How a small helical binder meets a fungal cytochrome b5-like protein

Target, a cytochrome b5 heme-binding domain-containing protein from fungi: MVPPTTTKPPPKPSAKRGKVMLAPGHGPLDWANLKKSGQDLRGVDTLLRVTPSMLKEHRTRDDAWSAFNGKVYNVTSYLPYHPGGEKELMRVAGRDGSKLFALTHAWVNLDYMLDACLIGFLVPEP
Starting binder, a minibinder of 83 residues: DVLFTMIQQTLEMAMSDKYTEDKIVDVLEKMLNPEQLAELFKGVIEYMEKQDVRKFTRKQRRKFRRTKRMFKRELRKALRALQ

The target belongs to a family best known for holding heme and passing electrons. The binder sits on a patch made of two short helical stretches, P28 to N33 and Y112 to M113, and the loops around them, including G27, P83 and W107 to N109. Much of this surface is nonpolar or aromatic (P28, L29, W107, Y112, M113), but D30 brings a negative charge and the loops expose backbone groups that can hydrogen-bond.

In the starting design, binder helix 1 lies along G27 to L29, P83 and W107. The loop after it places K18 and Y19 at D30, and helix 2 covers P28, L29, A32, Y112 and M113. Every structure and every binding effect described here is computed; none has been measured. The starting design is the first current lead, and each variant is compared with the lead of its moment.

F4 is on helix 1 of the binder, with no lasting contact to the target. What happens if it becomes a glutamate, F4E? The variant is about as likely to bind, by the model, and the lead stays. E4 finds no target partner either, which fits the small effect. Elsewhere, the binder's K23 now comes near the target's K36, a pairing of like charges.

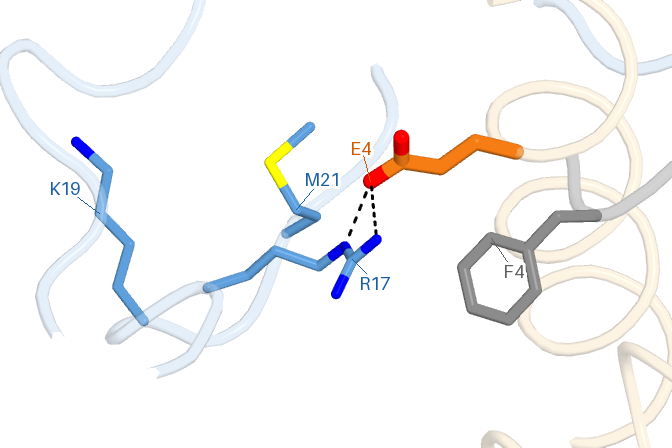
Close-up of F4E, with the old side chain gray, the new one orange and target residues R17, K19 and M21 blue. In every panel, a dashed line is a polar contact in that particular model; the discussion ignores those that don't recur across predictions.

I24, on helix 2, rests against the target's L29. Can a histidine replace it, as I24H? The model calls it an equally good predicted binder, so the lead is unchanged. H24 loses the touch with L29, and the whole binder settles differently on the target. Because everything moves, the contacts don't show what offsets the loss.

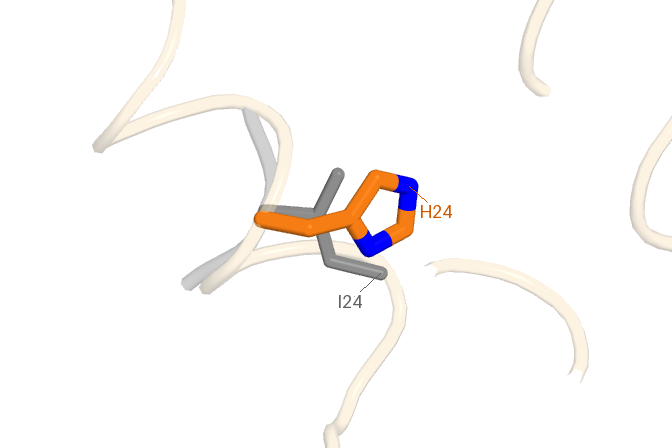
Close-up of I24H, with the old binder laid onto the new pose and no target residue close enough to be drawn.

Now two changes come together, D1A/M13R. D1 is at the start of the chain, away from the target, while M13 on helix 1 lies against G27, P28 and L29. Does the pair help? It is a poorer predicted binder, and the lead stays. The model can't place either new residue reliably. An arginine near the target's D30 might have been expected to suit it by charge, so the contacts leave the result unexplained, and the two changes can't be separated.

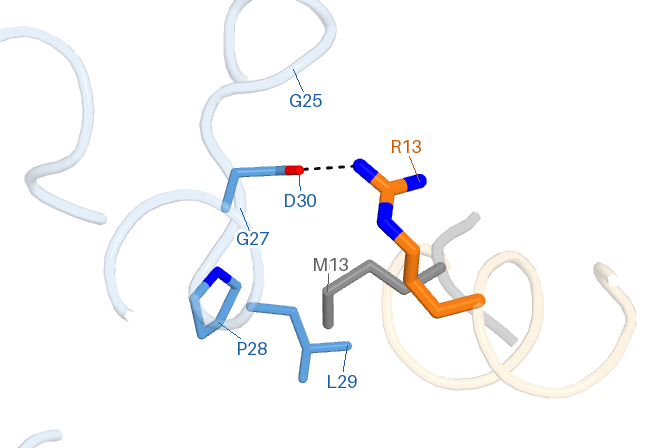
Close-up of M13R, with target residues G25, G27, P28, L29 and D30 drawn.

M31, on helix 2, nestles among P28, Y112 and M113, and its backbone hydrogen-bonds to that of N109. Q60, on helix 4, is clear of the target. What does M31F/Q60N do? By the model it is neither more nor less likely to bind, and the lead is kept. The binder takes a different pose, in which F31 meets G27 and N60 reaches W107. One set of contacts appears to be traded for another, with no clear gain.

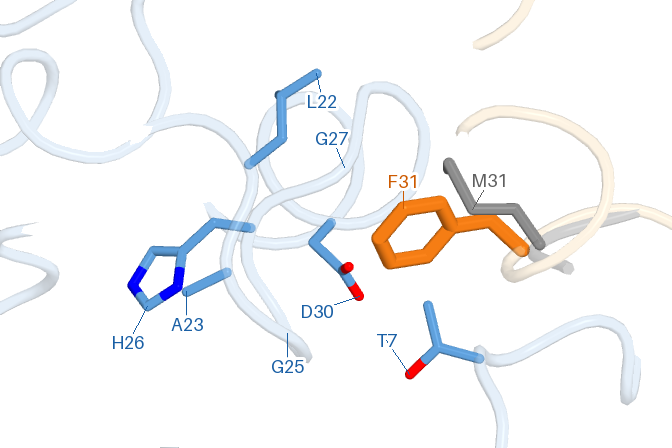
Close-up of M31F, with the old binder laid onto the new pose and target residues including L22, H26, G27 and D30 drawn.

The side chain of Q9, on helix 1, hydrogen-bonds to the backbone of G27 and lies against that residue. Would its acidic counterpart, Q9E, do as well? It is less likely to bind, by the model, and the lead stays. E9 has no dependable placement. Glutamate is close to glutamine in size but carries a charge, so the charge may be what this spot tolerates poorly.

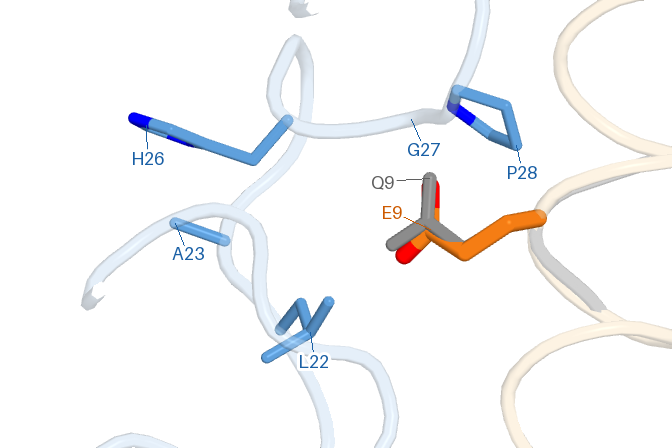
Close-up of Q9E, with the variant laid onto the earlier design's pose and target residues L22, A23, H26, G27 and P28 drawn.

K63 is on helix 4, without a target contact. Does a large aromatic ring there, K63F, find something to hold? The prediction hardly moves, and the lead remains. F63 makes no lasting contact, though the pose shifts a little and K23 again comes near the target's K36. A residue that touches nothing before or after the change gives little reason for a difference.

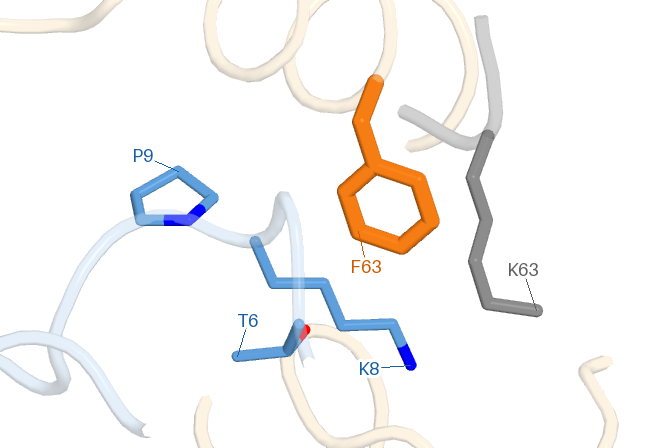
Close-up of K63F, with target residues T6, K8 and P9 drawn.

L32, in the loop after helix 2, sits against W107, and Q60 on helix 4 is free of the target. How does the double tyrosine variant, L32Y/Q60Y, fare? It is a poorer predicted binder, so the lead is not replaced. Neither tyrosine can be placed with confidence. The nonpolar contact between L32 and W107 may be worth keeping, but the pairing leaves open which change does the harm.

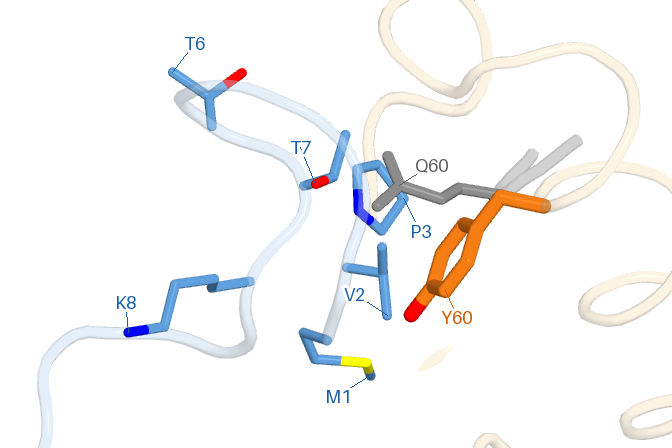
Close-up of Q60Y, with target residues M1, V2, P3, T6, T7 and K8 drawn.

Back at F4, what if the replacement is nonpolar but smaller, F4I? The variant is on a par with the current lead, by the model, which therefore stays. I4 has no target contact of its own. Around it, T5 loses a side-chain hydrogen bond to the backbone of P83, Q9 trades G27 for P28, and K23 nears K36. These shifts bring no net change in the prediction.

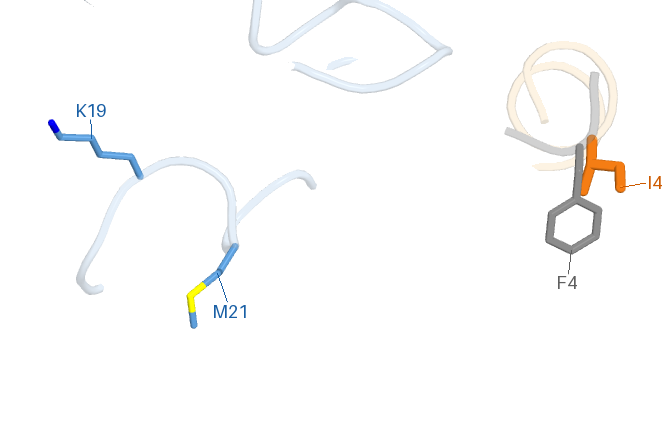
Close-up of F4I, with target residues K19 and M21 drawn.

M13, lying against G27, P28 and L29, can also be changed alone. What does an acid do there, as M13E, with D30 close by? This one is far more likely to bind, by the model, and becomes the current lead. E13 still touches G27 and L29, and its side chain now hydrogen-bonds to the backbone of L29 and D30. Those bonds probably outweigh the nearness of D30's like charge, and they come even as T5 loses its bond to the backbone of P83.

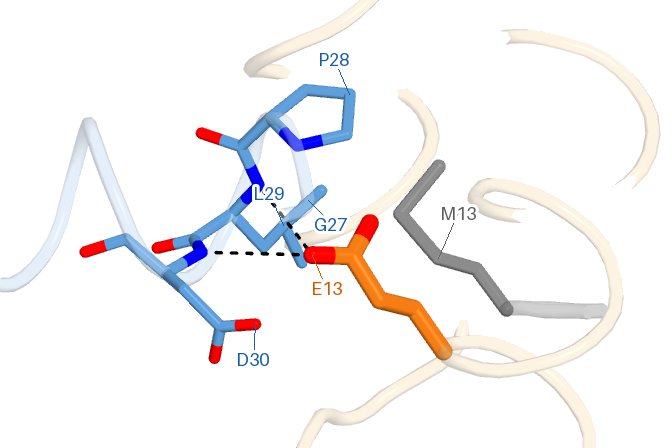
Close-up of M13E, with target residues G27, P28, L29 and D30 drawn.

With E13 in place, turn to K18, in the loop after helix 1, which forms a salt bridge with D30. Can a tyrosine stand in, as K18Y? It is less likely to bind, by the model, and the E13 design stays in front. Y18 turns up against P9 instead, the pose shifts, and I24 gains a touch on P28. Tyrosine has no positive charge to offer D30, which plausibly explains the drop.

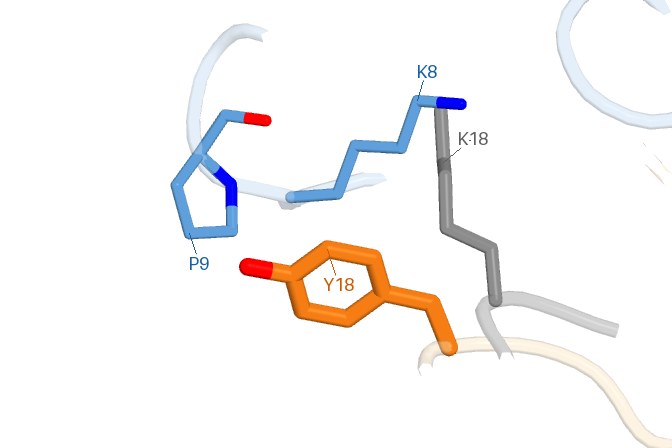
Close-up of K18Y, with the old binder laid onto the new pose and target residues K8 and P9 drawn.

K50 is on helix 3, out of reach of the target. Does reversing its charge, K50E, matter? The predicted binding is about the same, and the lead stays. E50 makes only a marginal approach to the target's K12, while V2 loses its contact with P83. Opposite charges attract, but an approach this slight seems to add little.

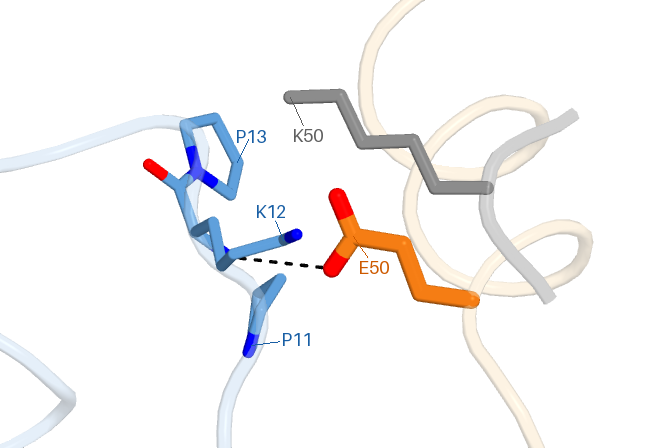
Close-up of K50E, with target residues P11, K12 and P13 drawn.

M31 returns, this time as an arginine and together with a proline on helix 4, where F64 has no target contact. How does M31R/F64P do? It is far less likely to bind, by the model, and the lead is kept. Neither new residue has a trustworthy position. Arginine puts a charge where methionine met P28, Y112 and M113, which may hurt, but proline can also disrupt a helix, so the blame can't be assigned.

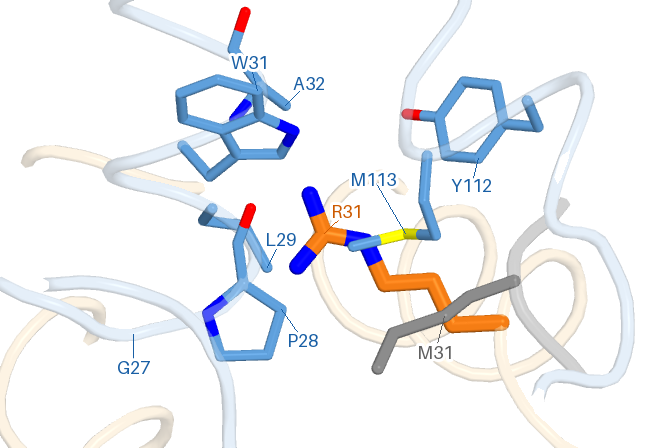
Close-up of M31R, with the variant laid onto the earlier design's pose and target residues including P28, L29, Y112 and M113 drawn.

V27, on helix 2, fits against P28, L29 and A32. Is there room for a tyrosine, V27Y? The model makes it a far poorer predicted binder, and the lead is unchanged. It gives Y27 no reliable placement. Since this is a single change, the loss belongs to position 27, and the likeliest reason is that tyrosine is too bulky for a spot valine fills.

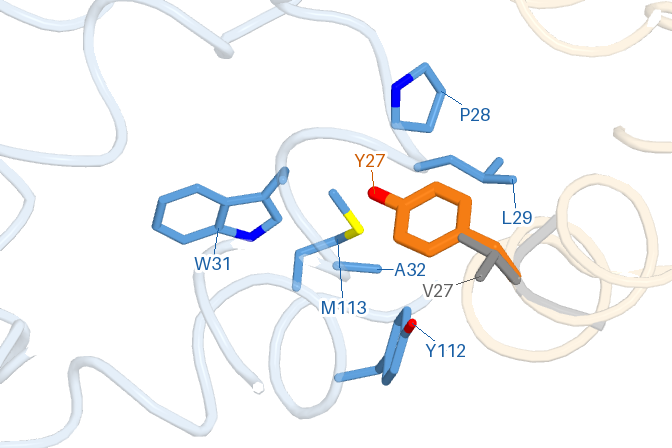
Close-up of V27Y, with the variant laid onto the earlier design's pose and target residues including P28, L29, A32 and Y112 drawn.

What if E13 goes back to a nonpolar residue, this time isoleucine, E13I? The variant is less likely to bind, by the model, so E13 stays in the lead. I13 keeps L29 but gives up G27 and the side-chain hydrogen bonds to the backbone of L29 and D30. M31 gains V108, while Q9 loses G27. The missing hydrogen bonds, which isoleucine's side chain can't make, probably matter most.

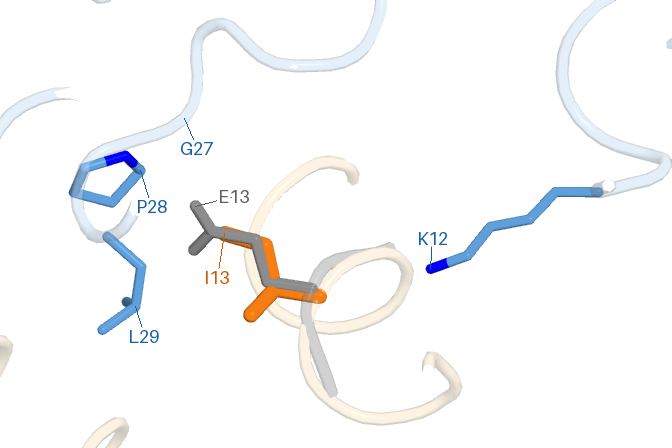
Close-up of E13I, with the old binder laid onto the new pose and target residues K12, G27, P28 and L29 drawn.

K23, on helix 2, lies against L29. What follows from swapping its positive charge for a negative one, K23E? It is a better predicted binder, and it becomes the current lead, now with E13 and E23. E23 only grazes L29, while M6 picks up V108. In several earlier variants K23 comes close to the target's K36, so removing a like charge may be the benefit, though no new salt bridge appears.

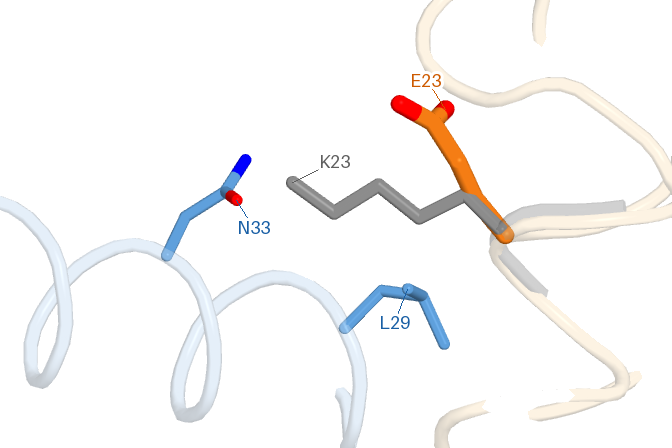
Close-up of K23E, with target residues L29 and N33 drawn.

Against this new lead, does K50E behave any differently? It does not: the model again sees no real difference, and the lead stays. E50 has no target contact here, and the only gain is Y19 meeting N33. That fits a position lying outside the interface.

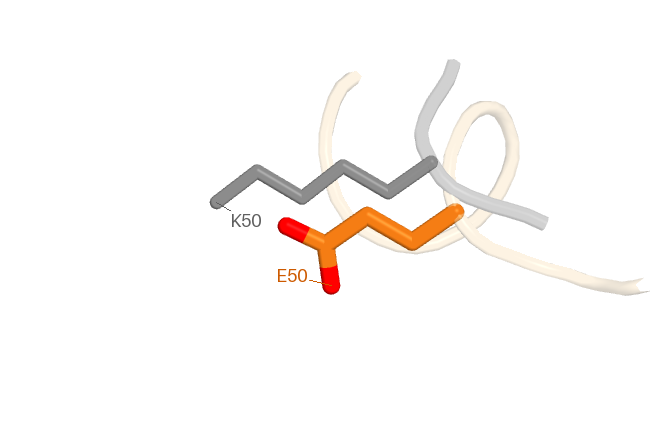
Close-up of K50E on the newer lead, with no target residue close enough to be drawn.

L3, on helix 1, rests on W107. K30, on helix 2, lies against Y112, and its backbone hydrogen-bonds to N109. What does L3P/K30Q bring? It is far less likely to bind, by the model, and the lead remains. Yet Q30 keeps both of K30's contacts, and P3 keeps W107 and adds P83. The contacts don't explain the fall. Proline's tendency to disrupt a helix is one possible cause, but the changes were made together.

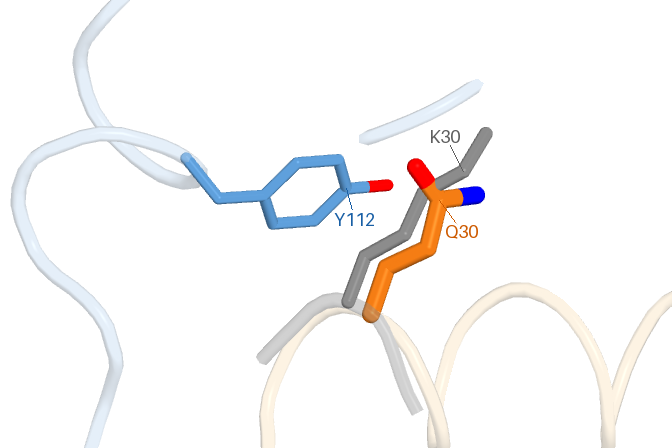
Close-up of K30Q, with target residue Y112 drawn.

K30 changes again, to leucine, alongside T5, which touches P83 from helix 1. Is T5M/K30L any use? The model rates it a far poorer binder, and the lead is kept. Neither M5 nor L30 can be placed reliably, so there are no new contacts to reason from. Either change, or both, could be responsible.

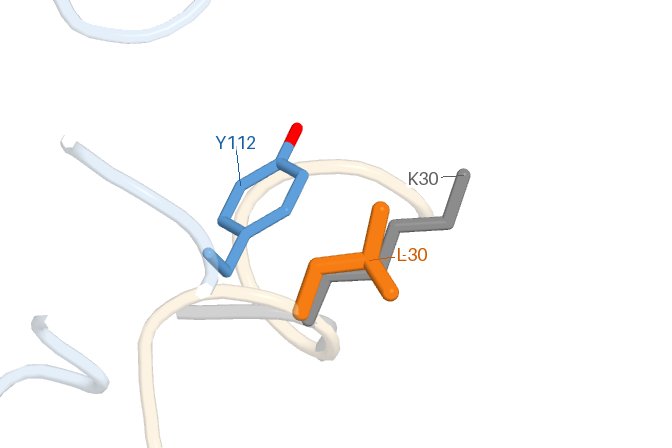
Close-up of K30L, with the variant laid onto the earlier design's pose and target residue Y112 drawn.

T10, on helix 1, has no lasting target contact, and I24 still touches L29. What if both become valine, T10V/I24V? The pair is more likely to bind, by the model, and becomes the current lead. V10 now meets P28, and V24 keeps L29. The pose shifts, Y19 gains N33, and M6 and L32 lose V108. Nonpolar V10 against nonpolar P28 is a plausible source of the gain, but the two changes are not separated.

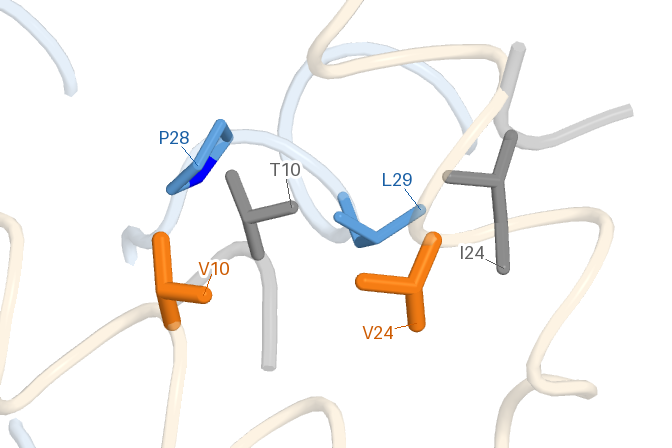
Close-up of T10V/I24V, with target residues P28 and L29 drawn.

That lead is the best design overall, carrying T10V, M13E, K23E and I24V, and the model rates it far more likely to bind than the starting design.
Best design: DVLFTMIQQVLEEAMSDKYTEDEVVDVLEKMLNPEQLAELFKGVIEYMEKQDVRKFTRKQRRKFRRTKRMFKRELRKALRALQ

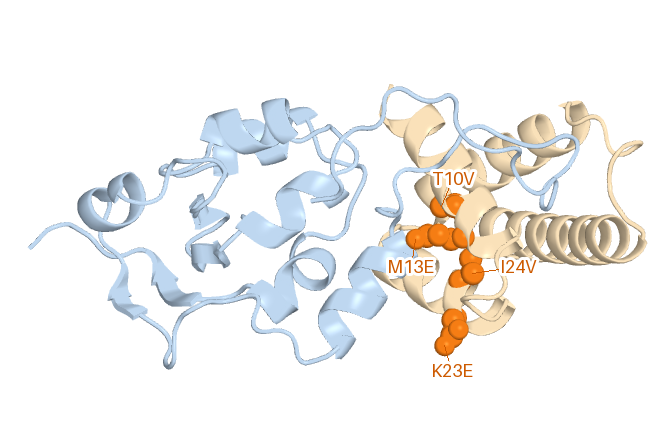
The whole final complex, with the target pale blue, the binder pale orange and the side chains that differ from the start as orange spheres.

What, then, does this target want from a binder, as far as the predictions go? Along G27 to D30, they favor a glutamate at position 13, whose side chain can hydrogen-bond to the backbone of L29 and D30. Isoleucine does worse there, and so does arginine, though only alongside D1A. Nearby, position 9 favors an uncharged glutamine over glutamate, and position 18 favors a lysine, whose positive charge answers D30. Y19 also serves D30 and its neighbors in the final design, but no variant tests it.

Against P28, L29 and A32, the predictions favor a compact nonpolar residue at position 27, where tyrosine costs a great deal. Valine at positions 10 and 24 looks favorable as a pair. Position 24 is forgiving, since histidine there leaves the prediction about level. At position 23, glutamate is favored over lysine, perhaps because K36 is near.

Around W107, Y112 and M113, L3, L32 and M31 supply nonpolar contact. Keeping them is the cautious choice, but each was changed only with a partner, and M31F/Q60N held level. The same doubt covers T5 and K30, whose variants were poor only in pairs.

Positions 4, 50 and 63 lie outside the interface, and single changes there hardly register. The things to avoid are bulk at position 27, loss of the charge at 18 or of the hydrogen bonds at 13 and, more tentatively, proline within a helix.